# Editing a minibinder against a bacterial thioredoxin family protein

The target is a thioredoxin family protein from bacteria.

Target sequence: MALLESAPHAEDFLAPDFRLRDVIWDRDVSRDEVAGPHGMLVMFMCNHCPYVQRILDGIVAVGRDYQQSGVGIVAINPNDPAVVPEDSPERMRQLAHEKRFTFPYLFDPSQDTARAYGAVCTPEFMLFDRDLRLVWHGQFDDARPGNDRPVTGRDLRAALDALCLNRPIPEPPARSVGCSIKWRPA

Starting minibinder: MTVEDYRRDYQQVREYIRRNRDDFRQLGENQYELDFRSSAGRRWRFYFIRDPDDPDTFYLTPIFNRRNR

Folding the sequences together gives this model.
């Protein structure tokens, strides 16, 4: 298992388009259907990664707490299930049902969406404003598999709150750290 | 649409689901689909999961329809 930090983006990065299968409701969901009147939160996550599992209940809580925010929320699993069987669409659906997700959980079989967004690991959190400009790309909080820090979503929540209040969005204290995306062999 | 428009419609949907236990197309165990028209005339397709342990609890997945954007 290789650990990676998320990569920086160029200034004025715009959210790439997508149309991907939501495993929960078995329908395609597009970027424009996710994007809300305040913006869009894109989370790259997977079933298997211990860094995702550590904070998953916190991610679910953010999804619930921000349902009225006007920020659309989506999770995208970028991993190749031939490499990691636990990240299959069927396993994704089981997890989303068990945890009662309130956001779509999209499967990216071509991995073109993950590449276009510049995602390198799971978890990653990318927040876009109403014009789909990237305004924040940082860690969920400081909880890690190896520490006893509470799972609160502190850093993501501060960014979401600032966006929703039209206040300056604080710099994230750190980049996200997680398991490398499992790419198809070349 | 504005955030205020969205919040108004969202509350109407939640109230409708709360009052109408059996009036939804079932897509799976505890999984439902709702085709809803708000009082302002905006049309929504909502998907929700009802908590099997507490029927007054449900979890919506908001999707922003292009017609409402």
């Amino acid at each position: 298992m290789a650990l990676l930090e998320s990569a920086p983006h160029a200034e004025d990065f715009l959210a790439p388009d997508f149309r991907l299968r939501d495993v929960i409701w078995d329908r395609d969901v597009s970027r424009d259907e996710v994007a809300g009147p305040h913006g869009m939160l894109v989370m790259f996550m997977c079933n298997h990664c211990p860094y995702v599992q550590r904070i998953l209940d916190g991610i679910v809580a953010v999804g619930r707490d921000y349902q009225q925010s006007g920020v659309g929320i989506v999770a995208i699993n970028p991993n190749d299930p031939a490499v990691v069987p636990e990240d299959s669409p069927e396993r994704m659906r089981q997890l989303a049902h068990e945890k009662r997700f309130t956001f779509p959980y999209l499967f990216d079989p071509s991995q073109d969406t993950a590449r276009a967004y510049g995602a390198v690991c799971t978890p990653e959190f990318m927040l876009f404003d109403r014009d789909l400009r990237l305004v924040w790309h940082g860690q969920f909080d400081d909880a890690r598999p190896g520490n006893d820090r509470p799972v609160t979503g502190r850093d993501l929540r501060a960014a979401l709150d600032a966006l929703c209040l039209n206040r300056p969005i604080p710099e994230p204290p750190a980049r996200s750290v997680g398991c490398s995306i499992k790419w198809r062999p070349a | 649409m504005t955030v205020e428009d969205y919040r108004r419609d969202y509350q109407q949907v939640r109230e409708y689901i709360r009052r109408n236990r059996d009036d939804f197309r079932q897509l799976g165990e505890n999984q439902y689909e709702l085709d809803f028209r708000s009082s302002a005339g905006r049309r929504w397709r909502f998907y929700f999961i009802r908590d099997p342990d507490d029927p007054d609890t449900f979890y919506l997945t908001p999707i922003f329809n292009r017609r409402n954007r």

All structures and binding changes here are computed predictions for each variant, and none has been measured.

## Tyr10 to Phe

Changing Tyr10 to Phe in the binder's first helix is predicted to weaken binding. Both rings lie against the target's Gln67 and Gln68, but only tyrosine has the hydroxyl to hydrogen bond with Gln67. Losing that bond is the likely cost, although the binder's Arg45 also ends up near the like-charged target Arg27. The starting design remains the reference, the best so far against which each variant is compared.

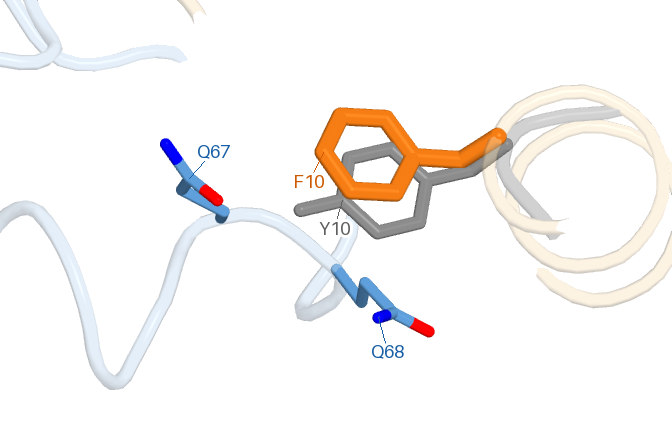
Tyr10 to Phe beside target Gln67 and Gln68, with the old side chain in gray, the new one in orange and target residues in blue. These views use one predicted model apiece and draw its polar contacts as dashes; the discussion ignores those that don't recur across predictions.

## Tyr6 to Arg

The edit Tyr6 to Arg, one helical turn earlier, is computed to be strongly unfavorable. Tyr6 rests against the target's Gln68 and hydrogen bonds to the backbone of Gln67. With arginine, the binder cannot be placed reliably, so there are no new contacts to interpret. A flexible, charged chain may be a poor substitute for the ring.

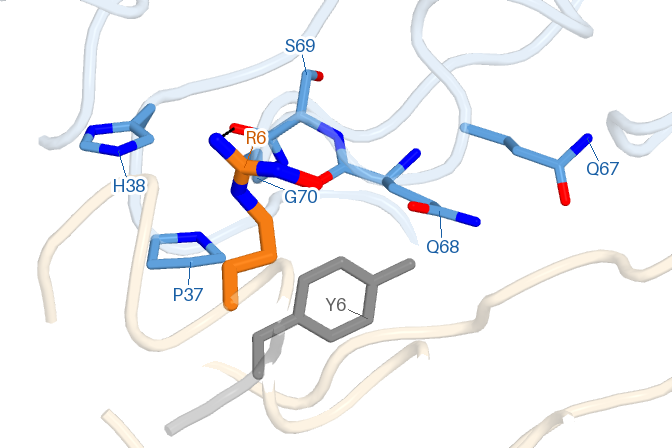
Tyr6 to Arg, shown with target Pro37, His38 and Gln67 through Gly70.

## Arg7 to Tyr

With Arg7 to Tyr in the same helix, the variant comes out behind in the prediction. Arginine lies along the target's Gln68 and donates a hydrogen bond to its backbone, whereas tyrosine only grazes that residue. The binder's Gln31 also loses its bond to target Arg93. The stiff ring probably cannot follow Gln68 as arginine does.

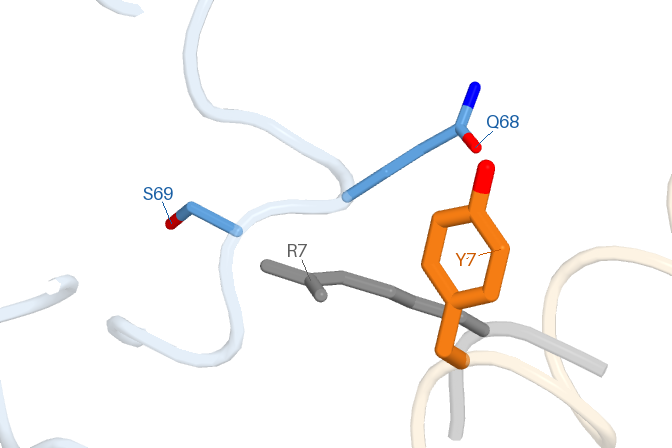
Arg7 to Tyr near target Gln68 and Ser69.

## Val3 to Leu

At the start of the helix, Val3 to Leu is predicted to make the binder bind more weakly. Valine sits against the target's Pro37 and His38. Leucine gives up Pro37, touches His38 and Ser69, and forms a backbone hydrogen bond to His38. That exchange does not clearly explain the loss, but the larger side chain may fit less comfortably.

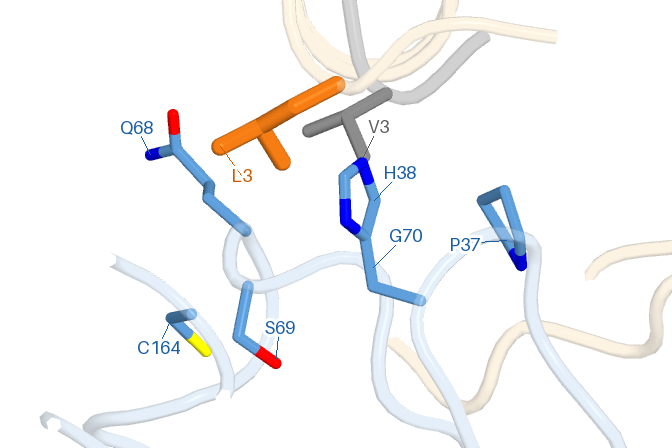
Val3 to Leu among target Pro37, His38, Gln68 through Gly70 and Cys164.

## Tyr47 to Arg

Tyr47 to Arg, in the binder's third strand, is predicted to strengthen binding. Tyrosine contacts the target's Trp25 and Arg27 and hydrogen bonds to the latter. Arginine keeps the Trp25 contact but puts a positive charge near Arg27, normally a liability. Arginine often interacts well with tryptophan rings, which may compensate.

The helix contacts change too. Binder Met1 meets target Pro37, and the backbones of Thr2 and Val3 bond to target His38, while Tyr6 and Arg7 lose their hydrogen bonds to the target backbone. The gain may therefore be partly indirect. This variant becomes the reference.

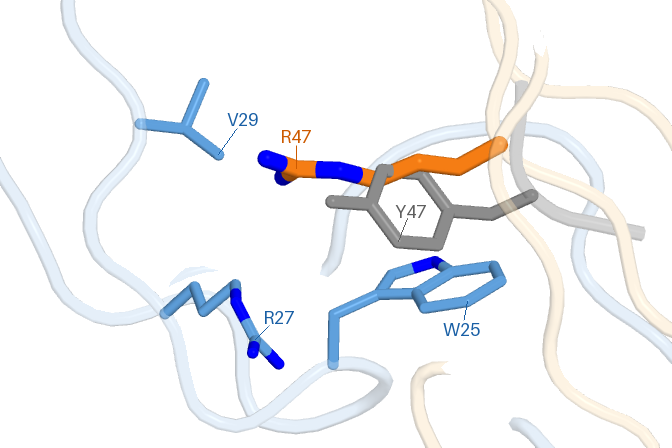
Tyr47 to Arg beside target Trp25, Arg27 and Val29.

## Arg7 to Leu

Back in the helix, Arg7 to Leu comes out far behind in the prediction. Arg7 still leans against the target's Gln68 in this reference, but the leucine variant yields no dependable bound structure. Since tyrosine also fares worse, the position seems to prefer arginine's long, flexible, polar side chain, even without its earlier hydrogen bond.

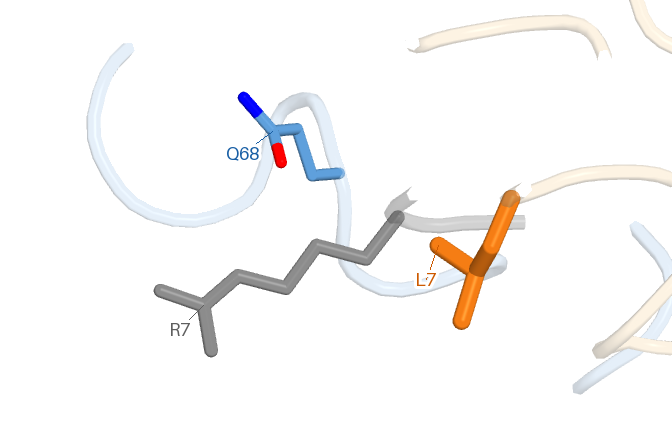
Arg7 to Leu next to target Gln68.

## Tyr10 to Phe, with Arg47 present

Made on the current reference, Tyr10 to Phe is computed to be strongly unfavorable. Again the ring stays against the target's Gln67 and Gln68 while the hydrogen bond to Gln67 disappears. Binder Arg14 picks up a bond to Gln67, but the N-terminus loses its Pro37 contact and its backbone bonds to His38. Losses in both backgrounds suggest that the hydroxyl helps hold the helix in position.

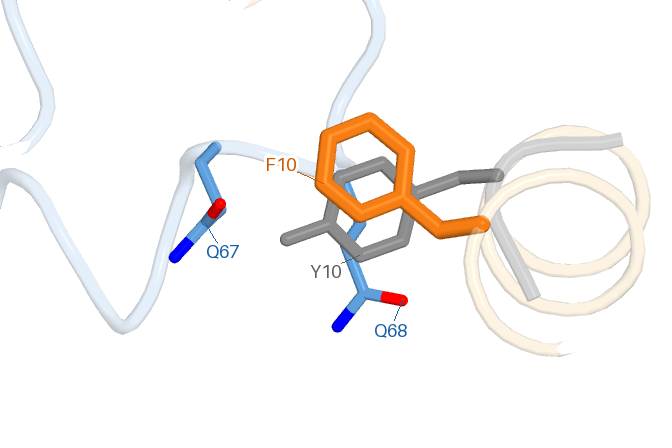
Tyr10 to Phe in the Arg47 design, with target Gln67 and Gln68.

## Val3 to Ile

The Val3 to Ile variant is predicted to bind more weakly. Valine now touches the target's His38, Ser69 and Cys164, with a backbone hydrogen bond to His38. Isoleucine retains everything except the Ser69 contact. Like leucine, it is one carbon larger than valine, so limited room is a plausible explanation for both results.

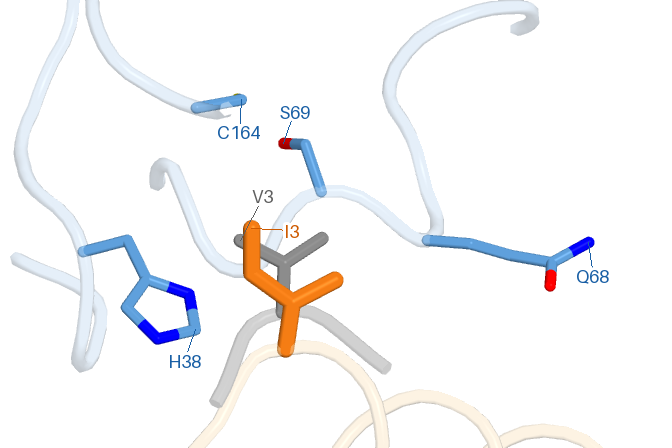
Val3 to Ile with target His38, Gln68, Ser69 and Cys164.

## Ile49 to Met

Ile49 to Met, in the third strand, is predicted to strengthen binding greatly. Isoleucine touches only the target's Trp25, while methionine reaches both Trp25 and His97. Its longer, unbranched chain and polarizable sulfur suit aromatic neighbors, which probably accounts for much of the gain. Elsewhere, binder Arg66 gains a backbone hydrogen bond with target Asp32, and Leu60 loses one to target Gln67. The reference now carries both Arg47 and Met49.

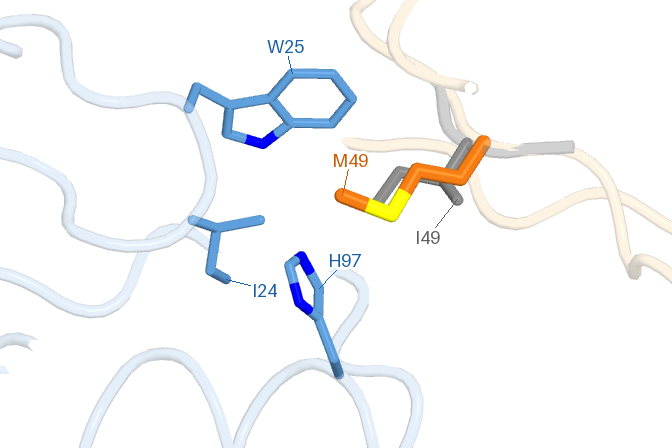
Ile49 to Met beside target Ile24, Trp25 and His97.

## Val3 to Pro

Val3 to Pro leaves predicted binding essentially unchanged. Proline still touches the target's His38 but loses Ser69 and Cys164, and it has no backbone NH to donate a hydrogen bond. Those interactions thus look dispensable, or are offset by proline's good fit at the start of a helix. Compact size may be what valine and proline have in their favor. The reference keeps Val3.

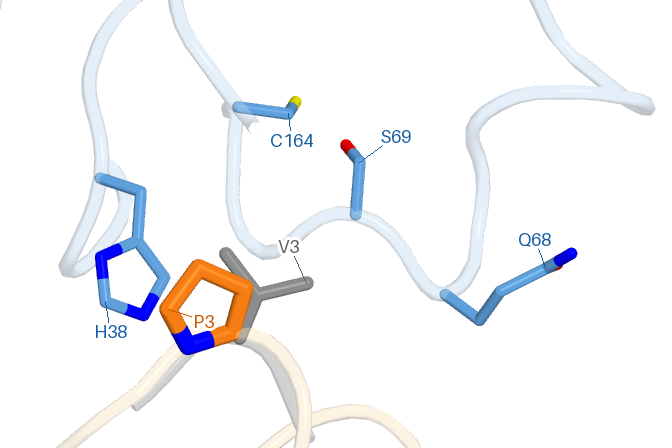
Val3 to Pro with target His38, Gln68, Ser69 and Cys164.

## Phe64 to Tyr

In the binder's C-terminal loop, Phe64 to Tyr is computed to be highly unfavorable. Phenylalanine lies along the target from Glu33 to Pro37. Tyrosine keeps the backbone hydrogen bond with Glu33, but its side chain leaves Glu33 and Val34 and meets Gly72. The binder's N-terminus also loses its Pro37 contact and backbone bonds to His38. The added hydroxyl finds no hydrogen bond partner on the target and may push the ring out of a snug site.

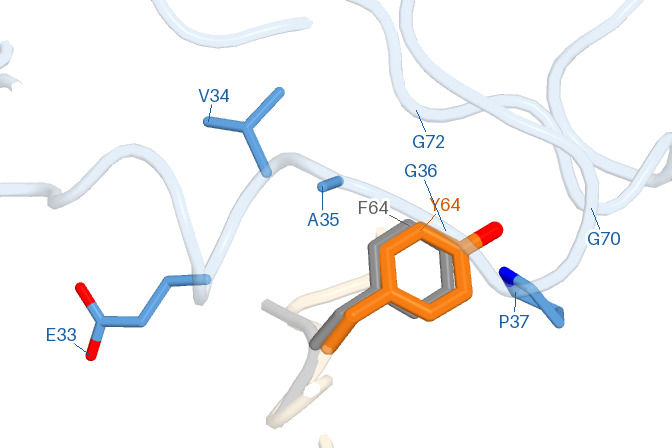
Phe64 to Tyr along target Glu33 through Pro37, with Gly70 and Gly72.

## Tyr6 to Phe

The helix edit Tyr6 to Phe is predicted to weaken binding sharply. Either ring touches the target's Gln68 and Gly70, and Tyr6 has no hydrogen bond to the target in this reference, so the local contacts do not explain the drop. Farther away, binder Arg66 loses its interactions with target Asp32, Arg130 and Leu132, hinting at a wider change in fit.

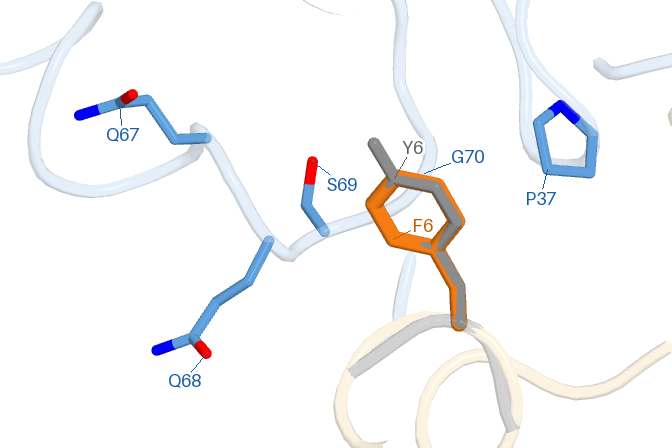
Tyr6 to Phe with target Pro37 and Gln67 through Gly70.

## Tyr6 to Ser

With Tyr6 to Ser, the binder is predicted to bind much more weakly. Serine hydrogen bonds to the backbone of target Gln68 but cannot reproduce the ring's contact with Gln68 and Gly70. Binder Thr2 and Val3 also lose their bonds to target His38, although Met1 gains one. With arginine, phenylalanine and serine all far behind, this position appears to need the ring and hydroxyl together.

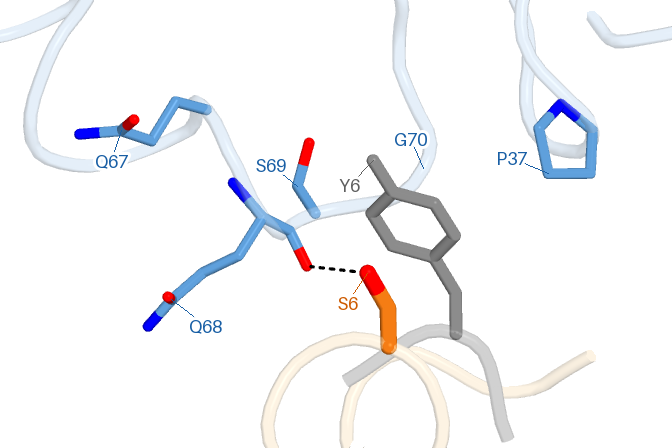
Tyr6 to Ser with target Pro37 and Gln67 through Gly70.

## Gln31 to Asn

Gln31 to Asn, in the second strand, comes out behind in the prediction. Glutamine rests against the target's Trp25 and hydrogen bonds to the backbone of Ile24. Asparagine keeps Trp25 but bonds to His97 instead, and binder Arg66 loses its hydrogen bonds to target Asp32 and Arg130. The shorter side chain probably cannot reach the better partner.

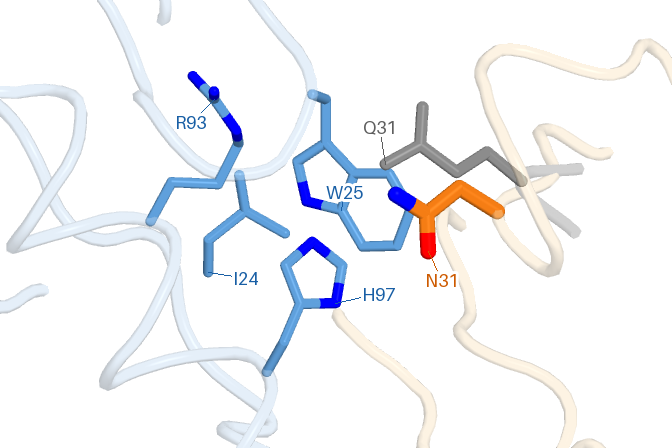
Gln31 to Asn among target Ile24, Trp25, Arg93 and His97.

## Arg47 to Ile

In the third strand, Arg47 to Ile is computed to be very unfavorable. Isoleucine still touches the target's Trp25 and removes the like-charge pairing with Arg27, so relieving that repulsion is not enough. The helix partly reverts to its starting contacts: Thr2 and Val3 lose their bonds to target His38, while Tyr6 and Arg7 regain theirs. Arginine's advantage over both tyrosine and isoleucine may lie in how it positions the whole binder.

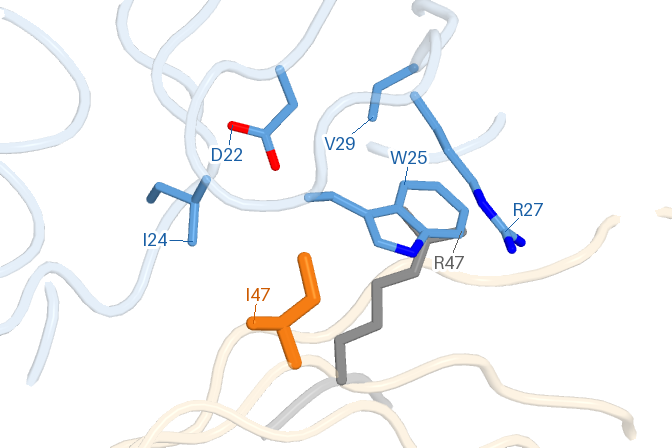
Arg47 to Ile with target Asp22, Ile24, Trp25, Arg27 and Val29.

## Thr61 to Ile

The fourth-strand edit Thr61 to Ile is predicted to weaken binding. Threonine sits against the target's Thr102, Phe103 and Pro104, and isoleucine keeps these and adds Trp25. The contacts offer no clear reason for the loss, though extra bulk may crowd the site. The reference is unchanged.

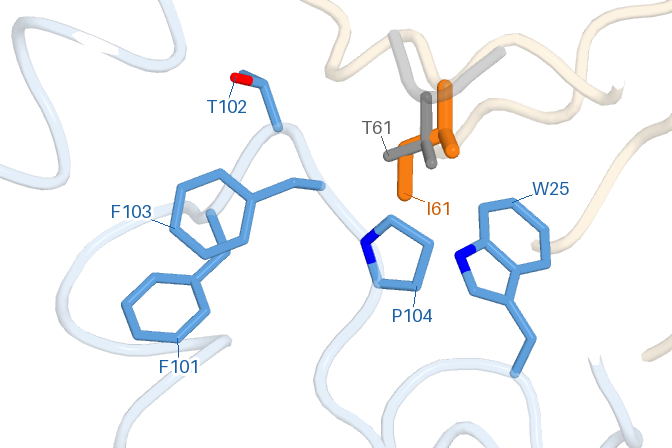
Thr61 to Ile beside target Trp25 and Phe101 through Pro104.

## The final design

The best design carries Tyr47 to Arg and Ile49 to Met. It is predicted to bind much more tightly than the starting design, and its interface is modelled with confidence.

Final sequence: MTVEDYRRDYQQVREYIRRNRDDFRQLGENQYELDFRSSAGRRWRFRFMRDPDDPDTFYLTPIFNRRNR

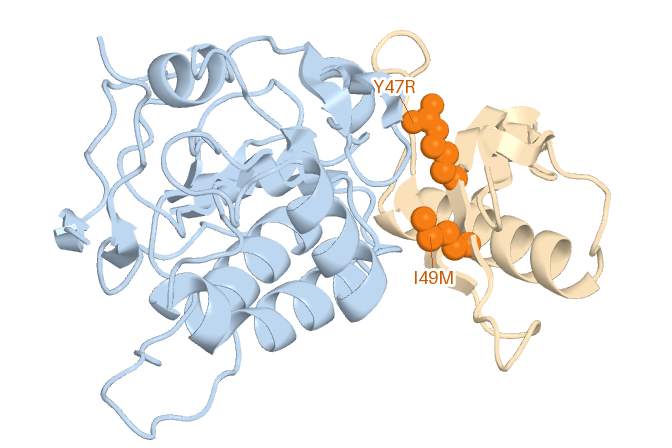
The final complex, with the target in pale blue, the binder in pale orange and the side chains that differ from the start as orange spheres.

## What this target wants from a binder

Around the target's Trp25, the predictions favor long, flexible binder side chains: Arg47 despite the nearby target Arg27, Met49 reaching to His97, and Gln31 reaching the Ile24 backbone. Shorter replacements fare worse at 31 and 47. Against target Thr102 through Pro104, the small, polar Thr61 is preferred to isoleucine.

Along the target's Gln67 and Gln68, the predictions favor tyrosines at binder positions 6 and 10, hydroxyls included, and arginine at 7 over tyrosine or leucine. Position 3, beside target His38, does best with a compact valine or proline. Against the target's Glu33 to Pro37 stretch, position 64 favors the nonpolar ring of phenylalanine.

The edits to avoid, by these predictions, are removing the helix tyrosines' hydroxyls, adding a hydroxyl at 64, and adding bulk at 3 or 61. An extra contact or one less charge repulsion does not by itself mean tighter predicted binding.